Client: What is the target, and what do we start from?

Consultant: The target is an HTH merR-type domain-containing protein from bacteria; domains of this family typically bind DNA in transcription regulators. The binder is a nanobody of 120 residues, and I number both chains sequentially from the first residue shown.
Target sequence: MAISGSPKKIAQDIADGYQSLTPPGLKQYSAQDLKTILSVLQLVRREIRQIQIPLEDILLIKAKNVKLSRLNQAEMVLRSYCRKKRILL
Starting binder: EVQLVESGGGLVQPGGSLRLSCAASGFSIRLLGMAWFRQAPGKEREFVAESRLFSDPDYGASVVGRFTMSRDDSKNTVYLQMNSLRAEDTAVYYCAAGVDPRNRGRADYWGQGTLVTVSS

This is the structural model for those sequences.
Amino acid sequence: MAISGSPKKIAQDIADGYQSLTPPGLKQYSAQDLKTILSVLQLVRREIRQIQIPLEDILLIKAKNVKLSRLNQAEMVLRSYCRKKRILL
Amino acid sequence: EVQLVESGGGLVQPGGSLRLSCAASGFSIRLLGMAWFRQAPGKEREFVAESRLFSDPDYGASVVGRFTMSRDDSKNTVYLQMNSLRAEDTAVYYCAAGVDPRNRGRADYWGQGTLVTVSS
């Protein structure tokens, strides 16, 4: 399965909870596509970390942490898959 | 104080249009999933539309192609443009904030609703 449209959208959908990465889903990607997915995961994570949130806005703080958690979990799955397949990132 | 306030409901003829607004106060919608639901008398609450930070809006099958959801984070407001209205669209329309992406029926906050009546 090749990356459709903007690669960044994969990471955006993961952050929003629309999509997750799984080993079956990853086997359709080329090594280059996997490197691209990692890059956009890191980019979107950085963009979300930069959002300033007042300490009193508990709901927004929770939303940010959930999105970061989804991105971190997706990166962990991707890296584990690449290690098992001996794909150099 | 946390509030979601819907507005824009009213009486409209079949084939007409309405635009609903939902203004949030006491919290920012900036990173939250936002949604519209509706409930007709005697029926269960029905999903209408959902918008998130990055993703395009998603729509219920009964409204896709006729309704458009949008958000303006700078005004802390979401909108529902309803076109080609039908009698079956008659319902109280509710705004929801902090929608669970895995269970749309769960949200952190709900508005009190605005009545839309589609009738000749």

Client: What does the site look like, and how solid is the evidence?

Consultant: It is mostly helical, with loops at its edges. The target offers acids (D13, D16, E47, D57), lysines (K8, K9, K64, K67) and greasy residues (I48, I51, L59, L60), plus Y18 on a loop. Structures and outcomes alike are computed here, not measured by experiment.

Client: Round 1 is F27→R+R52→Y+L53→Y, one change in CDR1 and two in CDR2. Would you keep it or drop it?

Consultant: Either way; predicted binding doesn't shift, so the starting design stays the current lead. The set trades a ring for a positive charge at 27 and brings two aromatics into CDR2. Neither version is placed reliably on the target, so contacts can't explain the tie.

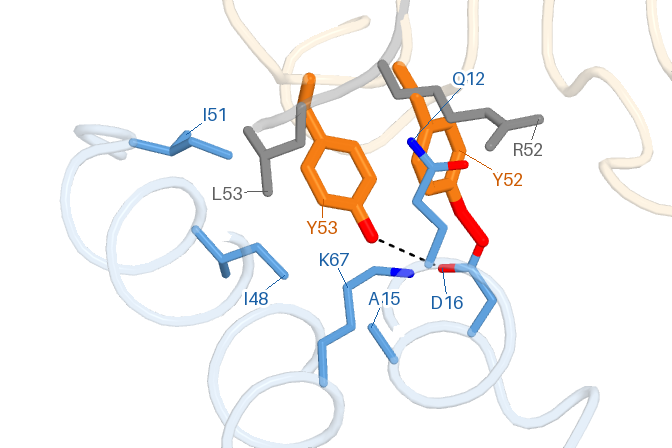
R52→Y and L53→Y, with old side chains gray, new ones orange and target residues blue, including Q12, D16 and I48. The close-ups each come from a single predicted structure, whose polar contacts are dashed; some don't hold up in repeat predictions, and the text doesn't count them.

Client: Round 2 is F27→Y+D108→S, in CDR1 and CDR3. Is it worse at binding the target than the current lead?

Consultant: Yes, it is predicted to be worse, and the lead stays. Tyrosine adds a hydroxyl to the ring at 27, while serine removes a negative charge at 108. The placement is still uncertain before and after, so I can't say which change costs more.

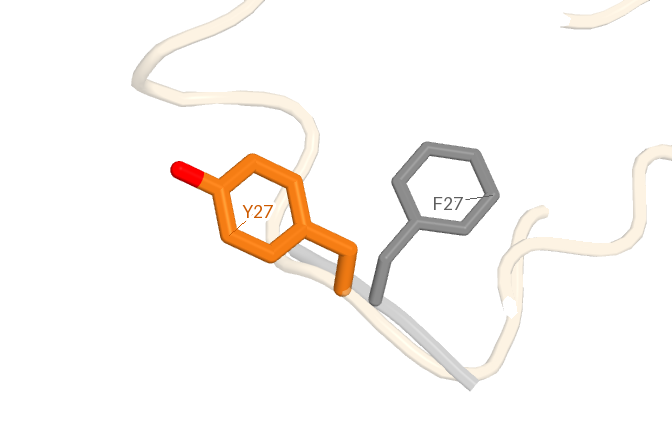
F27→Y in close-up, with no target residue near enough to be drawn.

Client: Round 3 is F27→N+L31→W in CDR1, plus D58→I in CDR2. Is it likely to hurt the interaction?

Consultant: Yes, it likely hurts it, by the predictions, and none of it is carried forward. Position 27 loses its greasy ring, 31 gains a much bulkier one, and 58 swaps a charge for a greasy chain. With no dependable pose on either side, the cause stays open.

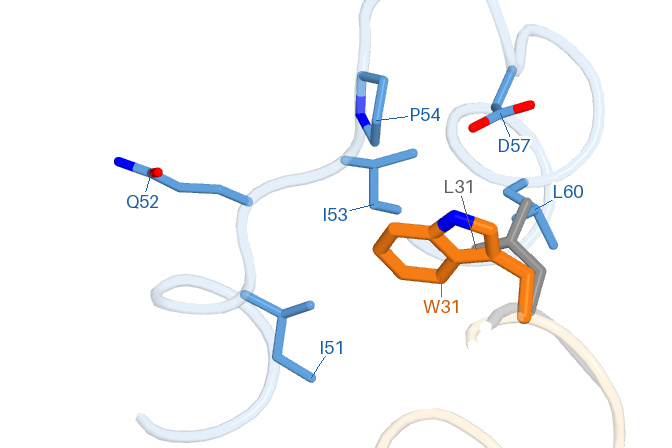
L31→W, drawn with target residues including I51, I53 and L60.

Client: Round 4 is F27→Y+L31→I in CDR1, plus F54→M in CDR2. Should it go into the affinity-maturation round?

Consultant: No; it is predicted to undermine binding, and the lead is unchanged. Isoleucine keeps leucine's size but branches nearer the backbone, and methionine gives up the ring at 54. Again the model can't seat either binder firmly, so the three effects can't be separated.

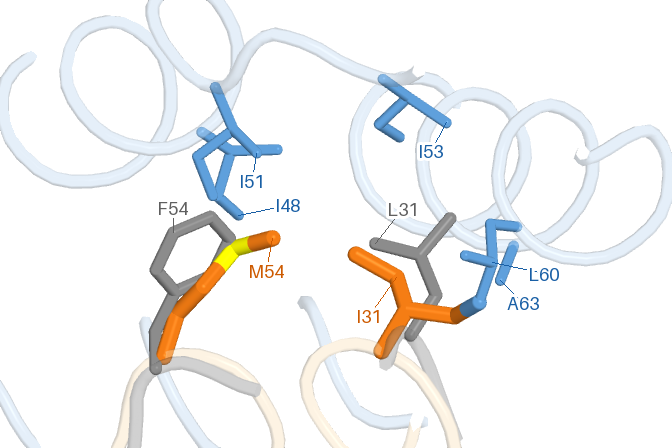
L31→I and F54→M, drawn with target residues including I48, I51 and L60.

Client: I'm deciding whether to order round 5, E50→Q+D58→S in CDR2 plus Y109→R in CDR3. Does it bind better or worse than the current lead?

Consultant: Better; binding is predicted to improve, and all three changes carry forward. The lead had no trustworthy pose, but now Q50 hydrogen-bonds to the target's Y18 and R109 lies against its L59. S58 makes no lasting contact. Removing two acids and adding a base may suit a site with acids of its own, though the credit can't be divided.

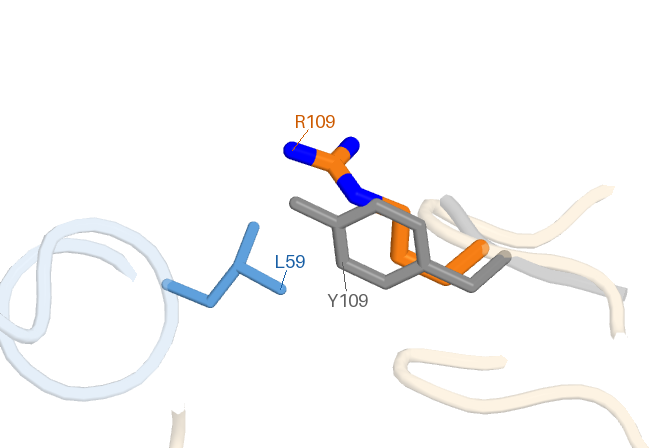
Y109→R, drawn beside the target's L59.

Client: Round 6 is L31→I alone, in CDR1. What is the expected affinity change?

Consultant: A large decrease, by prediction; L31 stays. In the lead, L31 nestles against the target's I51, L60, K64 and K67, and its backbone hydrogen-bonds to K67. With isoleucine the confident pose disappears. The two side chains are equally greasy, so the likely culprit is shape: isoleucine's branch sits closer to the backbone.

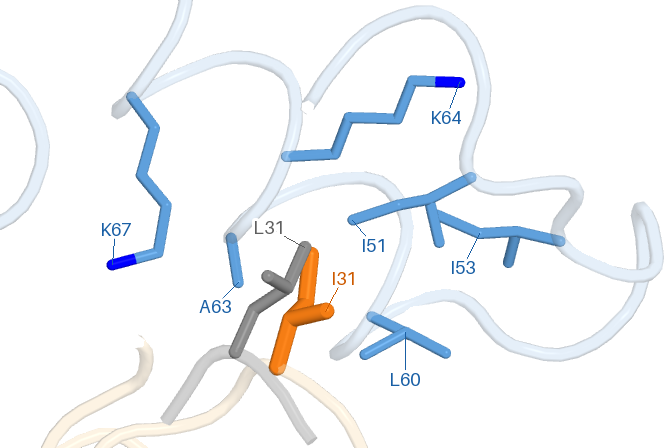
L31→I, drawn with target residues including I51, L60, K64 and K67.

Client: Round 7 is S28→I in CDR1, F54→L in CDR2 and R109→I in CDR3. Would you keep it or drop it?

Consultant: Drop it; predicted binding suffers badly. In the lead, the backbone of S28 hydrogen-bonds to D57, F54 rests on Q12 and D16, and R109 covers L59. The variant has no reliable pose to compare. Losing the ring at 54 and the charge at 109 could both matter, but the round doesn't separate them.

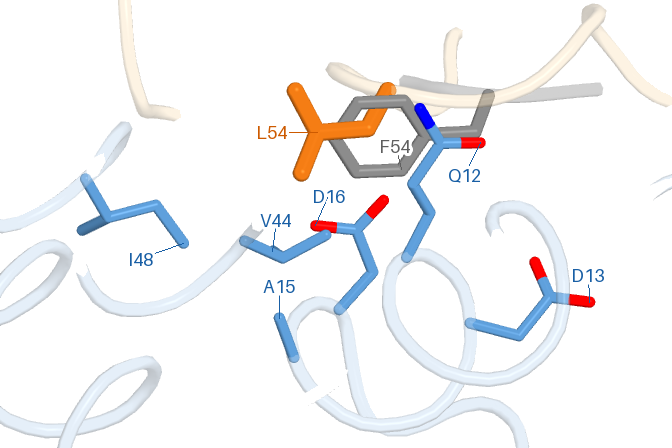
F54→L, drawn with target residues including Q12, D16 and I48.

Client: Round 8 is L31→I in CDR1 with Q50→K+F54→I in CDR2. Is it worse than the current lead?

Consultant: Yes, it is predicted to be far worse, and the lead holds. It puts at risk L31's greasy contacts, Q50's hydrogen bond to Y18 and F54's packing on Q12 and D16, and no confident pose survives. L31→I was damaging by itself, so it may account for much of this; the other two remain untested alone.

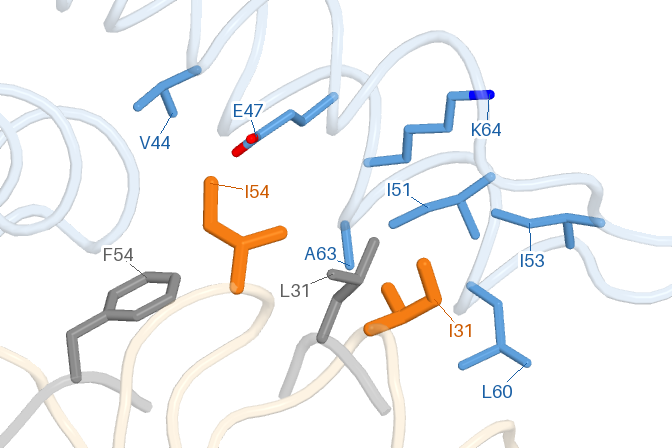
L31→I and F54→I, drawn with target residues including E47, I51 and L60.

Client: Round 9 is R102→Q alone, in CDR3. Is it likely to hurt the interaction?

Consultant: No, it should actually help, according to the predictions, and Q102 joins the lead. R102 only grazes the target's G17, whereas the side chain of Q102 hydrogen-bonds to G17's backbone. That added bond plausibly explains the gain: glutamine is neutral but still polar.

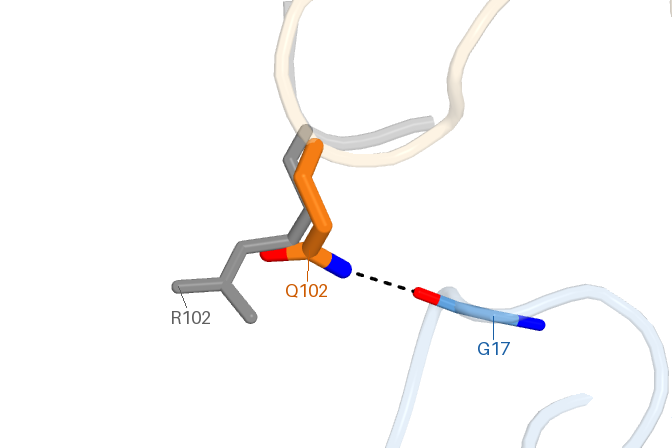
R102→Q, drawn beside the target's G17.

Client: Round 10 is L31→V in CDR1 with Q50→I+F54→K in CDR2. Should it go into the affinity-maturation round?

Consultant: No; it is predicted to undermine binding severely. L31 fills space against I51, L60 and K64, Q50 bonds to Y18, and F54 sits on Q12 and D16; the variant has no confident pose. Valine is smaller than leucine and isoleucine can't hydrogen-bond through its side chain, so either could contribute, as could the lost ring at 54.

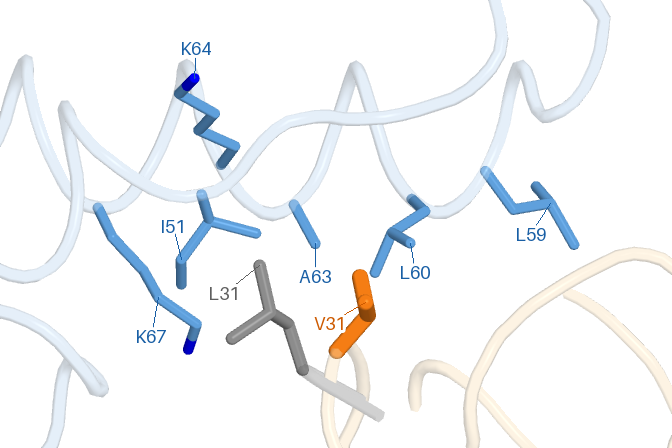
L31→V, drawn with target residues including I51, L60, K64 and K67.

Client: I'm deciding whether to order round 11, L53→K+F54→Y, both in CDR2. Better or worse than the current lead?

Consultant: Better; binding is predicted to improve, and both changes carry forward. The binder shifts on the target. L53 gives up its packing and backbone hydrogen bond at D16, and K53 settles on Q12. Y54 now reaches K8, Q12, V44 and E47, with a hydrogen bond to E47, while R30 gains a salt bridge to that same acid. Tyrosine keeps the ring and adds a polar hydroxyl, a likely help, but the pair can't be split.

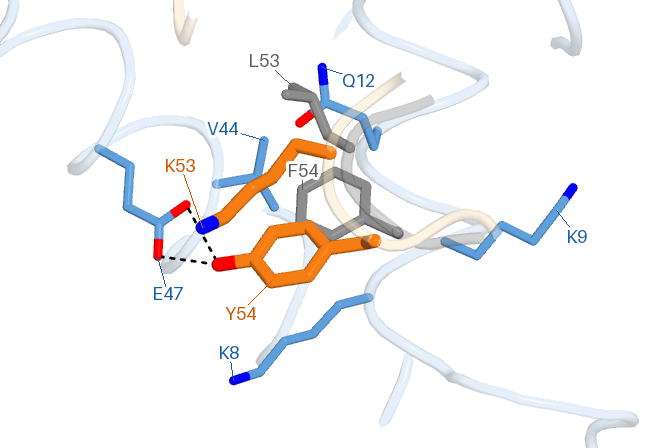
L53→K and F54→Y, drawn with target residues including K8, Q12, V44 and E47.

Client: Round 12 is R109→Y alone, in CDR3. What is the expected affinity change?

Consultant: A large decrease, by prediction, so R109 stays. In the shifted pose it forms a salt bridge with the target's D57. Tyrosine carries no positive charge to replace that, which probably matters, and the confident pose is lost.

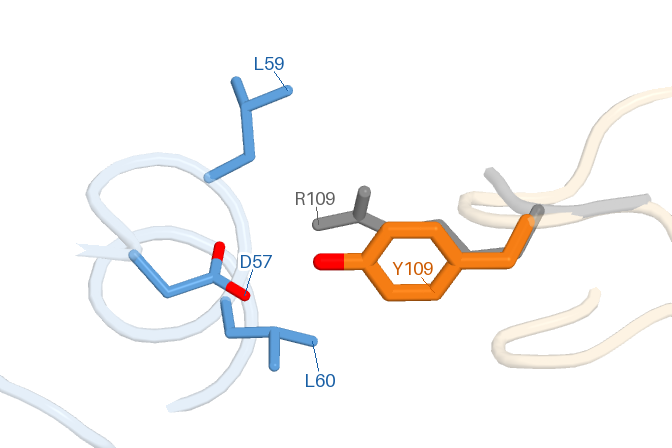
R109→Y, drawn with D57, L59 and L60 of the target.

Client: Round 13 is Q102→R alone, in CDR3. Would you keep it or drop it?

Consultant: Drop it; predicted binding falls sharply. Yet the contacts hardly differ: since the shift Q102 only skims G17, and R102 does the same, while L31 even gains packing on L60. Nothing in that list explains the size of the loss.

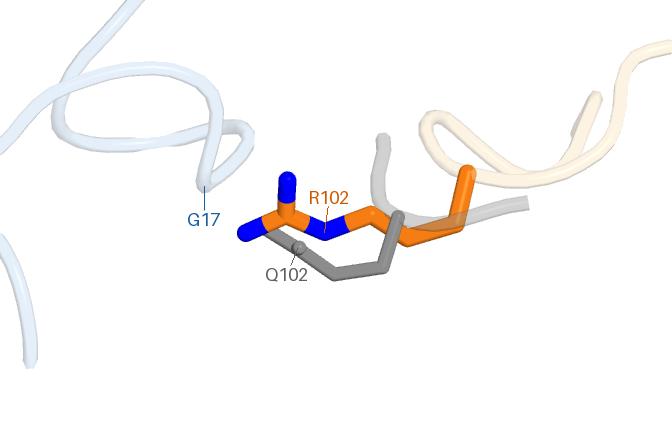
Q102→R, drawn beside the target's G17.

Client: Round 14 is R30→K alone, in CDR1. Is it worse than the current lead?

Consultant: Yes, it is predicted to be far worse, and R30 remains. R30 hydrogen-bonds to Q12, pairs with E47 and covers I51; K30 merely brushes I51. K53 picks up a salt bridge to E47, but Y54 loses V44. Charge is unchanged, so arginine's larger, flatter head group is probably what the spot needs.

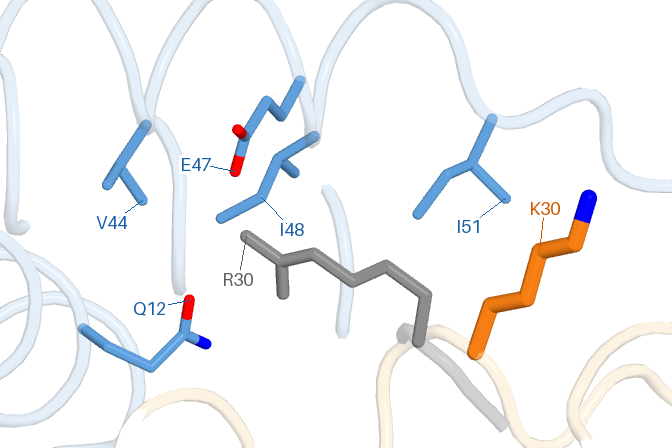
R30→K, drawn with target residues including Q12, E47 and I51.

Client: Round 15 is S58→D in CDR2 with G98→E+Q102→R in CDR3. Is it likely to hurt the interaction?

Consultant: Yes, it likely hurts it a great deal, by the predictions. R102 does hydrogen-bond to G17's backbone, but D58 just skims Y18 and E98 touches nothing steadily, as G98 did. The pose moves, costing R30 its salt bridge to E47, K53 its hold on Q12 and Y54 its packing on V44. Q102→R was harmful alone; the two added acids can't be judged separately.

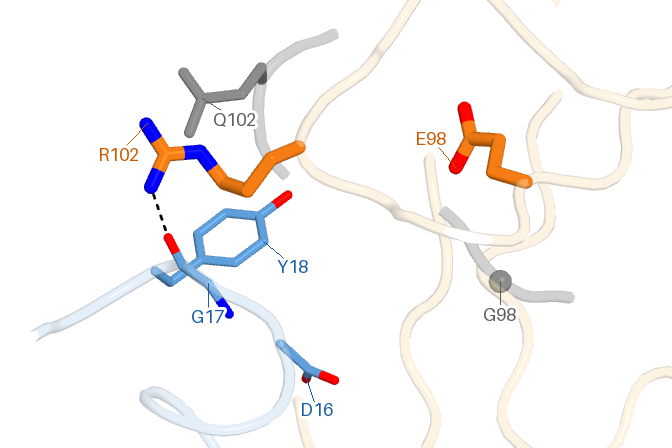
G98→E and Q102→R, drawn with D16, G17 and Y18 of the target.

Client: Round 16 is L31→F in CDR1 with Q50→I+K53→T in CDR2. Should it go into the affinity-maturation round?

Consultant: No; it is predicted to undermine binding severely. F31 still packs on I51, I53 and K67, and T53 hydrogen-bonds to K67 and, through its backbone, to D16. But I50 loses the bond to Y18, and in the shifted pose R30 no longer pairs with E47. Those lost polar contacts may outweigh the gains, though no single change can be blamed.

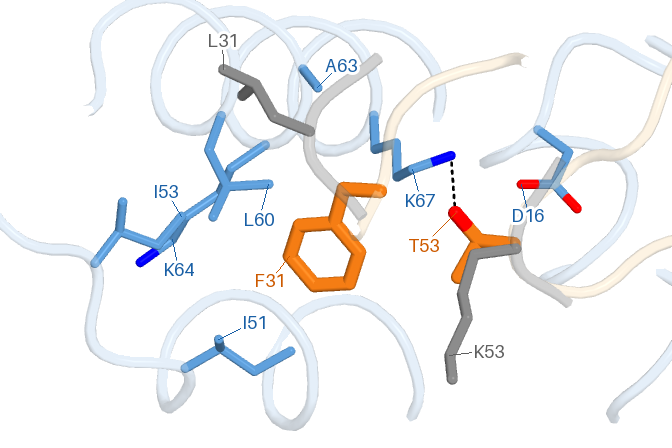
L31→F and K53→T, drawn with target residues including D16, I51, I53 and K67.

Client: I'm deciding whether to order round 17, L32→I in CDR1, Y54→R in CDR2 and P101→G in CDR3. Better or worse than the current lead?

Consultant: Worse; binding is predicted to drop steeply. I32 packs on L59 and L60, more than L32 managed, and G101 makes a backbone hydrogen bond with D16. Against that, P101's packing on G17 and Y18 goes, R54 only grazes Q12, and R30 loses E47. Losing tyrosine's ring likely hurts, but P101→G clouds the verdict.

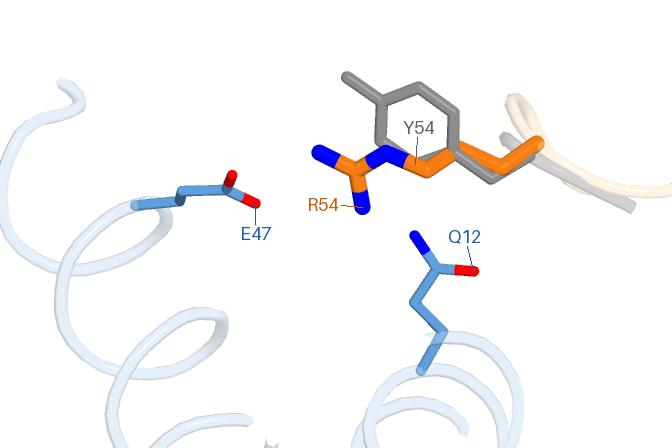
Y54→R, drawn with Q12 and E47 of the target.

Client: Round 18 is Y54→A in CDR2 with P101→G in CDR3. What is the expected affinity change?

Consultant: A large decrease, by prediction, and the lead stands. A54 keeps only Q12 out of tyrosine's contacts with K8, Q12, V44 and E47. G101 again trades packing on G17 and Y18 for a backbone bond to D16, and R30 again loses E47. Alanine is simply small, a probable part of the loss, but the two changes remain entangled.

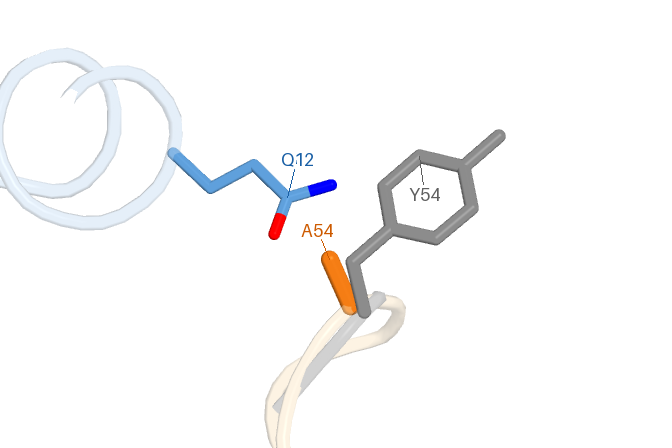
Y54→A, drawn beside the target's Q12.

Client: So which design comes out on top?

Consultant: The lead from round 11, carrying E50→Q, D58→S, Y109→R, R102→Q, L53→K and F54→Y. It is predicted to be far better than the start, with a moderately confident interface.
Best design: EVQLVESGGGLVQPGGSLRLSCAASGFSIRLLGMAWFRQAPGKEREFVAQSRKYSDPSYGASVVGRFTMSRDDSKNTVYLQMNSLRAEDTAVYYCAAGVDPQNRGRADRWGQGTLVTVSS

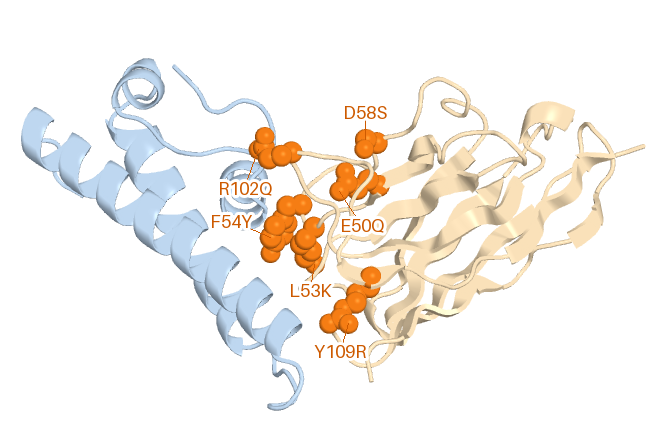
The whole complex, with the target pale blue, the binder pale orange and the side chains that differ from the start shown as orange spheres.

Client: What does this target want from a binder?

Consultant: The predictions favor leucine at 31, against I51, I53, K64 and K67: isoleucine failed alone, and V, F and W failed in combinations. They favor arginine at 30, where even lysine fell short, to engage Q12, E47 and I51. They favor arginine at 109, facing D57; tyrosine failed alone and isoleucine in a set. Glutamine at 102 beat arginine in both poses, though its contacts only partly show why.

At 54, a large aromatic that can also hydrogen-bond looks best, reaching K8, Q12, V44 and E47. Glutamine at 50, bonding to Y18, and lysine at 53, on Q12, look useful but were never isolated. The same doubt covers P101, which packs on G17 and Y18. F27 rests on L60, and R52 pairs with D13 and D16 despite sitting near K9; neither was tested once the pose was clear.

What to avoid: reshaping leucine 31, giving up the arginines at 30 or 109, and shrinking the side chain at 54. New contacts alone are no guarantee either, since several variants gained some and were still predicted to bind far worse.